Substitutions in a minibinder against a phage tail protein

The target is a phage tail protein, or possibly one domain of it. The site includes its strand from R30 to E38, a second strand bearing F111 and H114, the nearby V119 and H121, and loop residues K12, R28, D66 and W67.

Target sequence: MYPDREVFPLDKITIYSADKSRSITLPRVRDIEVGAEEESKTVTMASGKTVKDILGYRTNITAVWDWIPADLVTELLNLLKTGAFLWVEYPAPDGSNAGFFSIEYPTLSVFCYHSGIPVWHDMTLSMTAQEVTIT

Starting binder, 63 residues: NRNYYLKRRGGSKKAPPGMSQEYQDRAVSLILQSAATDDDEEFDRLYEEIERTLDEAAEAAAQ

Backbone model:
């Protein structure tokens, strides 16, 4: 008998404060791109031969949301101030993944002002993994 | 460099120019509900309603 599993939302991102005492789970993304950039070093030997040493892969995430209420953006920005690298849980082709990321200040567009409060549109969040993954 | 991505199909519509206050209130109410729900089925239904509301708003503004 297999244990019960909680169904993990494949298109939600959760960001934790630096001490992990607080978190925000953002609404489902419109688009998310998870990439890995190769970290390598190329050395030219005395013979002239070039040798490539692959150090690993660094994860980059770019995510876009359709609409985000102002209070969620405020909460996100306050959480981002807690540290330079934050624990992020994100969807990946093999289910879910997590790690420490440097998170850039989001770019935002205004959908409309409702009672003087903006409703944000096209919020874009870019994140770069703190560590290189060796495989 | 190696990249792959996970992408939801479909996209949100922009606020149509000249959208009436009535349509704006309806769309914003649905947007707030979509941001508050943890239920995937409810989220999808709300998304469809938002897009339908924006389509209606655009048609009304074009009249």
């Amino acid at each position: 008998m297999y244990p019960d599993r909680e169904v993990f939302p494949l298109d939600k991102i959760t960001i934790y404060s630096a001490d992990k005492s607080r978190s925000i789970t953002l609404p489902r993304v419109r688009d998310i791109e998870v990439g890995a950039e190769e970290e390598s070093k190329t050395v030219t030997m005395a013979s002239g031969k070039t040798v490539k040493d692959i150090l690993g892969y660094r994860t980059n995430i770019t995510a876009v949301w359709d609409w985000i209420p102002a209070d969620l953006v405020t909460e996100l920005l306050n959480l981002l101030k807690t540290g330079a690298f934050l624990w992020v849980e994100y969807p990946a082709p093999d289910g879910s993944n997590a790690g420490f990321f440097s998170i850039e200040y989001p770019t935002l567009s205004v959908f409309c002002y409702h009672s003087g409060i903006p409703v944000w549109h096209d919020m874009t969040l870019s994140m770069t993994a703190q560590e290189v993954t060796i495989t | 460099n190696r990249n792959y991505y996970l992408k939801r199909r479909g996209g949100s519509k922009k606020a149509p120019p000249g959208m009436s206050q009535e349509y704006q209130d309806r769309a914003v109410s649905l947007i707030l509900q979509s941001a508050a729900t943890d239920d995937d089925e409810e989220f999808d239904r709300l998304y469809e309603e938002i897009e339908r509301t924006l389509d209606e708003a655009a048609e009304a503004a074009a009249q």

The binder pairs a strand with the target's, continues through a loop, and lays two helices against the site. All structures and binding effects are computed rather than measured. Each candidate is made from, and compared with, the incumbent, the best design so far.

(1) Within the binder, A15G with I50V decreases predicted affinity for the target. In the incumbent, loop residue A15 rests on target F111, and I50 in the second helix on target W67. Both substitutions remove nonpolar surface, and glycine may loosen the loop. The candidate has no reliable modelled pose, so its contacts cannot be assessed.

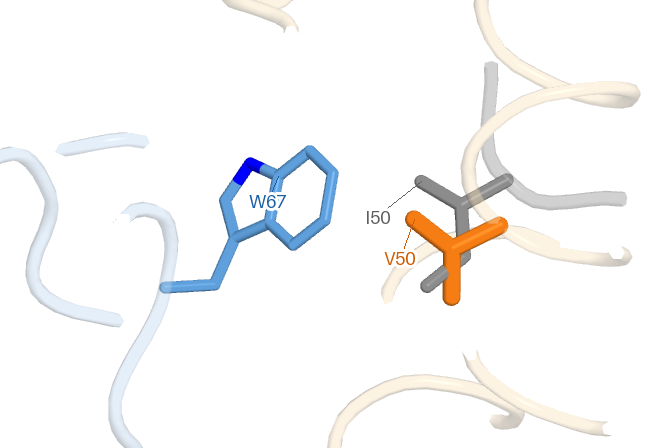
I50V near target W67, with the old side chain gray, the new one orange and target residues blue. Here and below, any dashes link polar atoms that lie close in one sampled model; some don't hold up in repeat predictions, and the text doesn't count them.

(2) The R2K variant is judged inconsequential for predicted binding. Binder R2, early in the strand, makes a backbone hydrogen bond with target A36 and lies against target Y57. Lysine keeps the charge but only grazes A36, which suggests that this end of the strand tolerates some loosening.

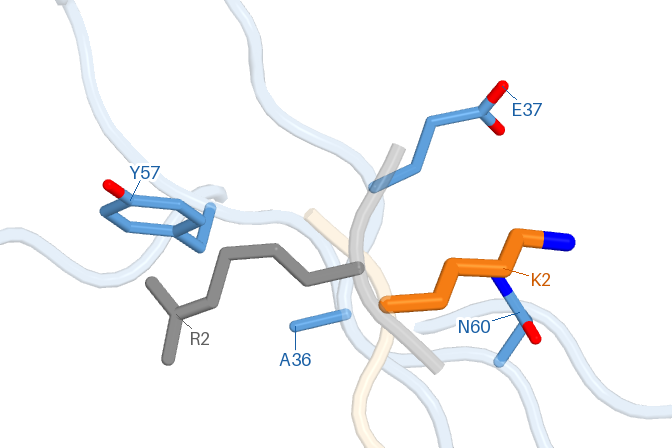
R2K with target A36, E37, Y57 and N60.

(3) In terms of binding the target, K13R with K14P is predicted to make the binder superior to the incumbent. Both loop positions only brush target F111 and H121, before and after. Neighbouring binder S12 gains a hydrogen bond to the backbone of target D66, and binder R8 one to that of target V29, though some packing is lost elsewhere. Proline may steady the loop, but the two effects are not separated. Both substitutions are carried forward.

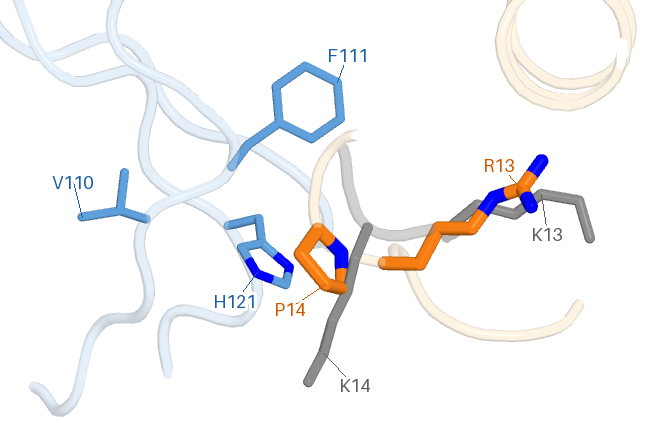
K13R and K14P with target V110, F111 and H121, the old binder laid onto the new pose.

(4) For L54V, the bottom line is essentially unaffected predicted binding. Leucine and valine both reach target F111 from the second helix, so the smaller side chain apparently suffices. Binder Q24 and V28 lose some contacts at no evident cost, and the incumbent stands.

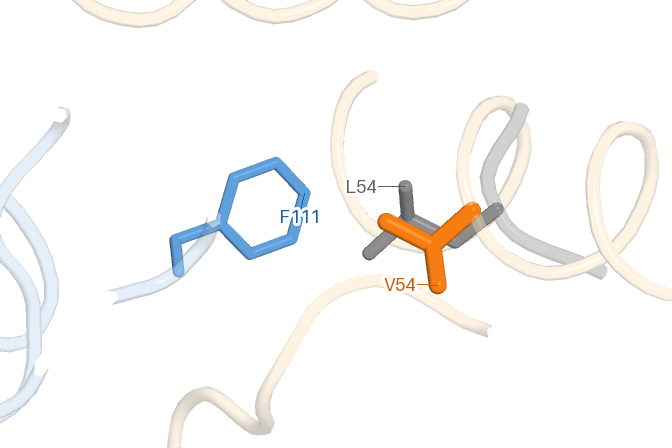
L54V beside target F111.

(5) Calculations indicate that L6Y is neutral toward complex formation. The strand leucine lies against target D11 and I32 and shares a backbone hydrogen bond with I32. Tyrosine retains these contacts and also reaches target P3, F8 and V29. There is room for a ring, but the extra contact brings no predicted gain, and L6 stays.

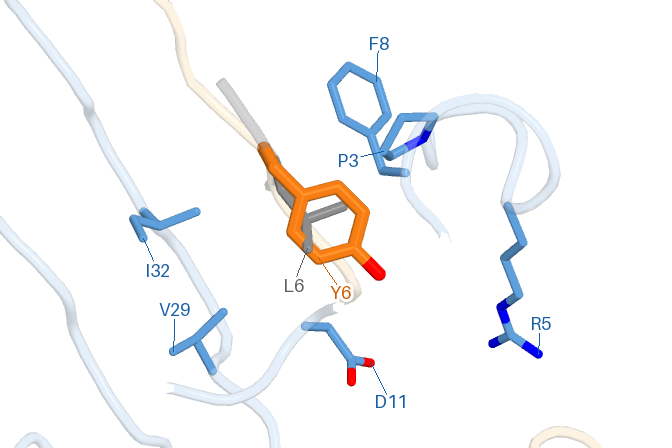
L6Y among target P3, R5, F8, D11, V29 and I32.

(6) Predicted binding strength for the D40N and E51M variant seems level with the incumbent. In the second helix, binder position 40 trades a salt bridge with target R28 for hydrogen bonds and packing with the same arginine. M51 reaches target W67, where glutamate had no stable contact, while binder Y47 loses its hydrogen bond to target D66. Gains and losses may cancel, and neither substitution is kept.

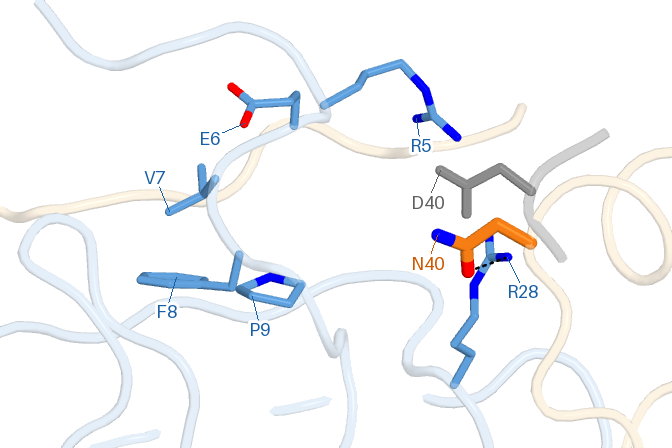
D40N with target R28 and the segment from R5 to P9.

(7) Within the binder, D38T with I50V lowers computed affinity. D38, in the loop between the helices, forms a salt bridge with target K12, which uncharged threonine hardly contacts. V50 still rests on target W67, but binder S12 loses its packing there and on target H121. The missing charge pair is a plausible cause, although I50V, present in both this candidate and the first, may contribute.

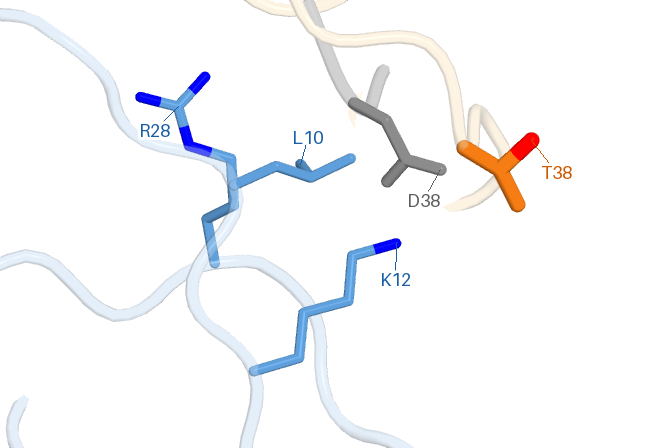
D38T with target L10, K12 and R28.

(8) The variant carrying S12P and D40E is judged detrimental to predicted binding. Binder S12 hydrogen bonds with target D66, H121 and D122 and nestles against target W67. Proline, with neither a hydroxyl nor a backbone NH, makes none of these bonds and merely lies against target R30 and D122. Binder A15 also loses its backbone bond with target F111. E40 preserves the salt bridge to target R28, so the loop is the likelier source of the loss.

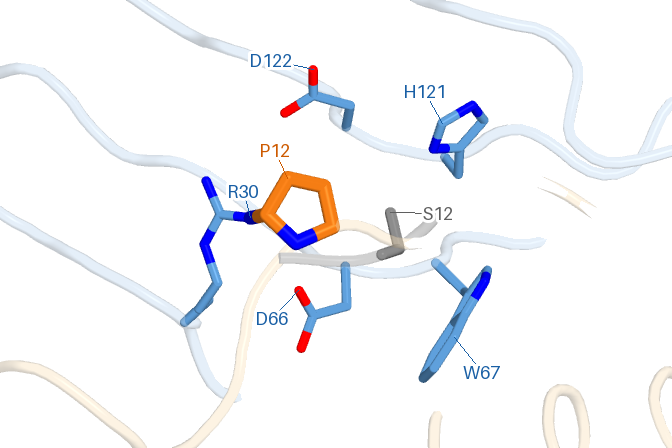
S12P with target R30, D66, W67, H121 and D122.

(9) In terms of predicted binding, S12V makes the binder inferior to the incumbent. Valine still fits against target D66, W67 and H121 and also touches target R30, but the serine's hydrogen bonds disappear, as does the backbone bond from binder A15 to target F111. This single substitution suggests that the position needs a small polar side chain and that packing cannot replace it.

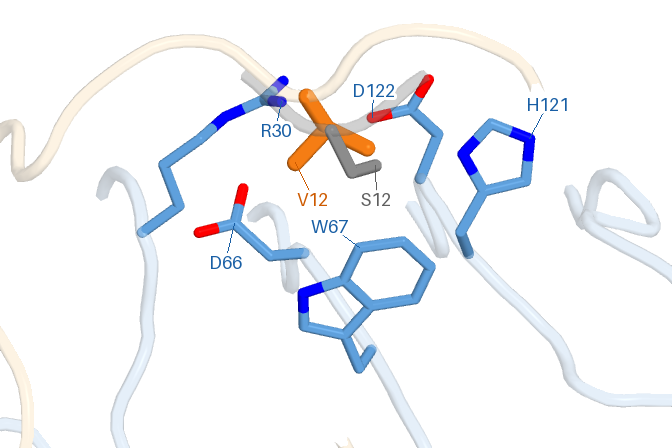
S12V with target R30, D66, W67, H121 and D122.

(10) For S34Q with D40N, the bottom line is greatly improved predicted binding. Binder S34, in the first helix, has no stable target contact, and glutamine only skims target W67. N40 replaces the salt bridge to target R28 with a hydrogen bond. Binder Y4, P14 and T37 gain contacts with target F8, H121 and K12, respectively, while a few others lapse. These modest changes do not explain the size of the gain, and since D40N gave no net benefit alongside E51M, it cannot be credited alone. Both substitutions enter the incumbent.

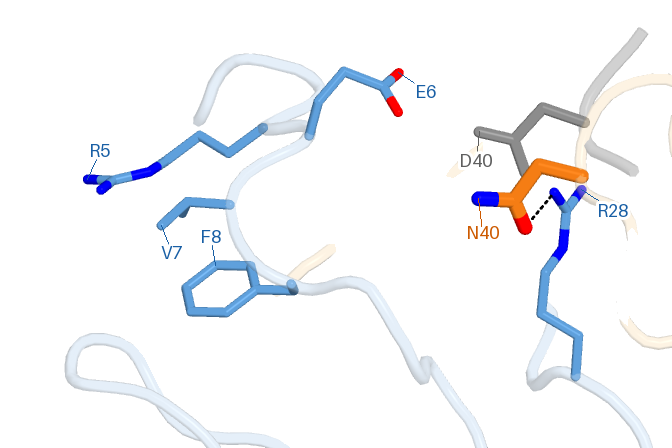
D40N with target R5, E6, V7, F8 and R28.

(11) Calculations indicate that Q21L with V28T disfavors complex formation. Binder position 21 loses a marginal contact with target H114, while T28, in the first helix, lies against that histidine as valine did. Threonine brings a hydroxyl close to the nonpolar target V119, which may be unfavorable, but the direct contacts change too little to identify a cause.

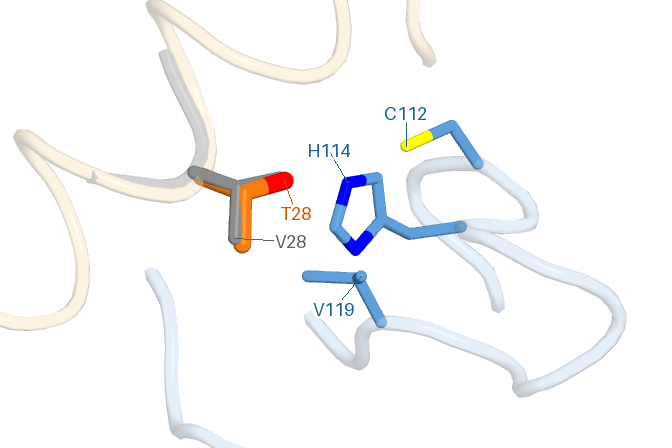
V28T with target C112, H114 and V119.

(12) Predicted binding strength for the V28M variant seems lower than for the incumbent. Methionine keeps the contact with target H114 and adds target V119. At the far end of the interface, however, binder N1 and R2 lose hydrogen bonds to the backbone of target E38 and A36. The longer side chain may shift how the binder sits. Together with the threonine result, this suggests a preference for a compact nonpolar residue.

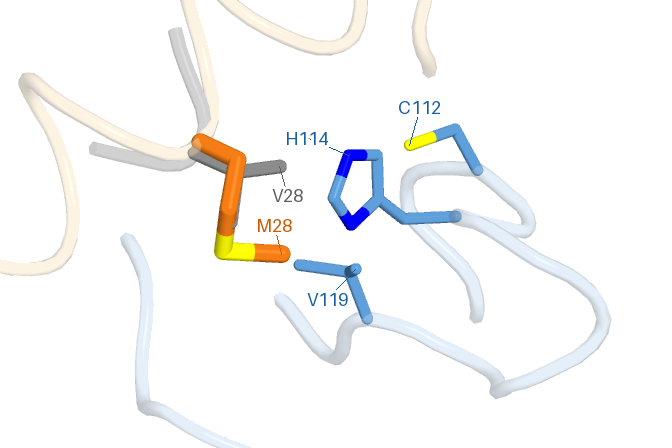
V28M with target C112, H114 and V119.

(13) Within the binder, L54H does not appreciably alter predicted affinity. Leucine rests on target F111, whereas the more polar histidine scarcely reaches it, and binder A27 picks up a contact with that ring. As with valine, position 54 appears tolerant, and the leucine is retained.

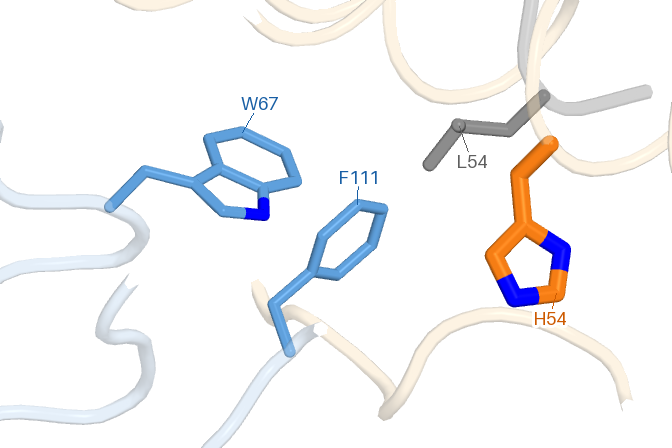
L54H with target W67 and F111.

(14) The K7P variant is judged inconsequential for predicted binding. Lysine and proline both make only glancing contact with target D31. Proline is usually a poor strand residue, and adjacent binder R8 does lose its backbone bond with target R30. New contacts from binder Q24 to target C112, Y113 and H114 may compensate. The incumbent is unchanged.

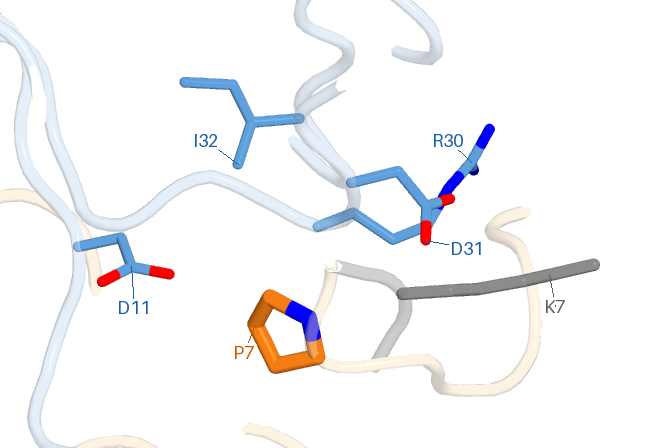
K7P with target D11, R30, D31 and I32.

(15) In terms of binding the target, Q24E is predicted to make the binder superior to the incumbent. The glutamine, in the first helix, only brushes target Y113 and H114. Glutamate lies against H114 and hydrogen bonds with it, while binder D25 gives up its own bond to that ring. Binder V28 and I31 both gain contact with target V119. A carboxylate is a good partner for histidine and may seat the helix more closely. Q24E is carried forward.

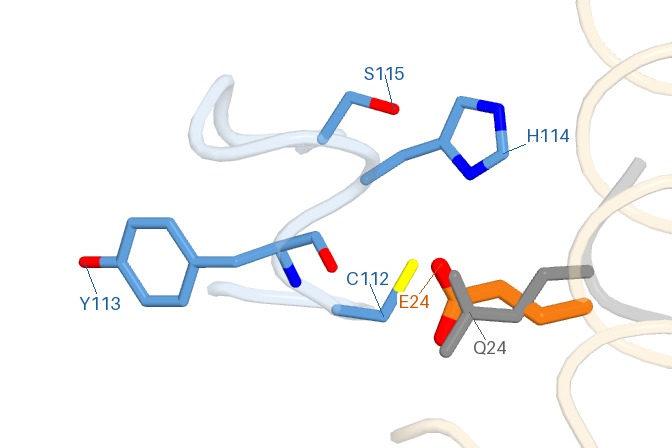
Q24E with target C112, Y113, H114 and S115.

(16) For K7Y with N40D, the bottom line is poorer predicted binding. Binder position 7 leaves target D31 for target F8, V29 and I32, forming a backbone bond with I32. Binder L6 loses its packing on I32 and binder R8 its backbone bond with target R30, which suggests that the strand slips out of register. D40 restores the salt bridge with target R28 but sits near the like charge of target D11. Either substitution could be responsible.

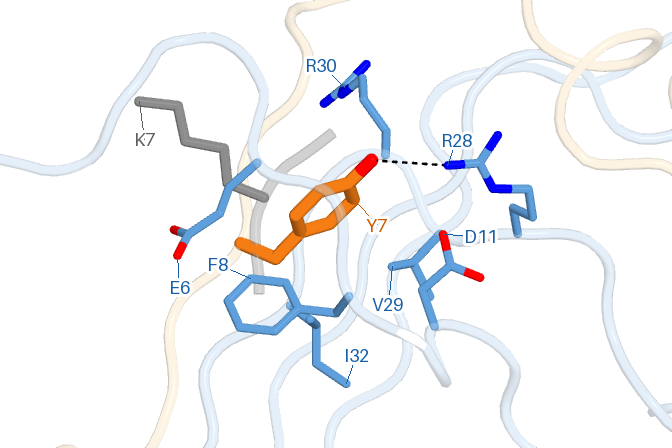
K7Y with target E6, F8, D11, R28, V29, R30 and I32.

The best design overall is candidate 15, which carries K13R, K14P, Q24E, S34Q and D40N. It has a confidently modelled interface and is predicted to bind far better than the starting binder.

Final sequence: NRNYYLKRRGGSRPAPPGMSQEYEDRAVSLILQQAATDDNEEFDRLYEEIERTLDEAAEAAAQ

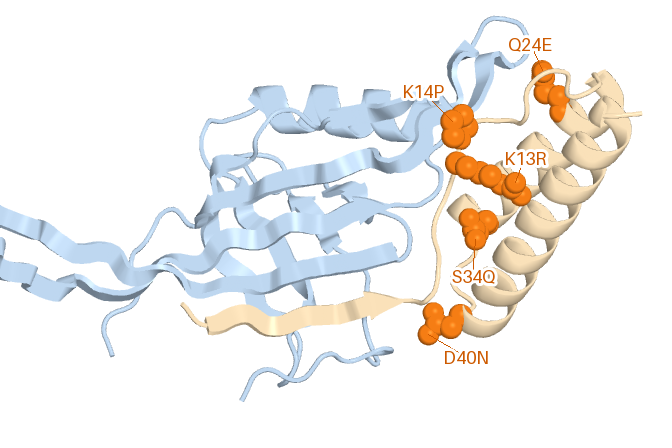
The final complex, with the target pale blue, the binder pale orange and side chains that differ from the start as orange spheres.

The predictions favor a binder strand held in register, with binder positions 2, 4, 6 and 8 backbone-paired to target A36, V34, I32 and R30. In the loop, they favor serine at 12 to hydrogen bond with target D66 and H121, and the R13 and P14 pair. On the first helix, they favor glutamate at 24 for target H114 and compact valine at 28 for target H114 and V119.

Binder A15, I31, Y47 and I50 cover target W67 and F111 with nonpolar surface, and binder D38 and D44 supply acids for target K12 and R28, although none is varied alone. Q34 and N40 are favored as a pair, while positions 2, 6 and 54 accept the alternatives tried. The predictions argue against valine or proline at 12 and methionine at 28. Less certainly, they also disfavor trimming A15 and I50, removing the charge at 38, and bulk at 7 that may displace the strand.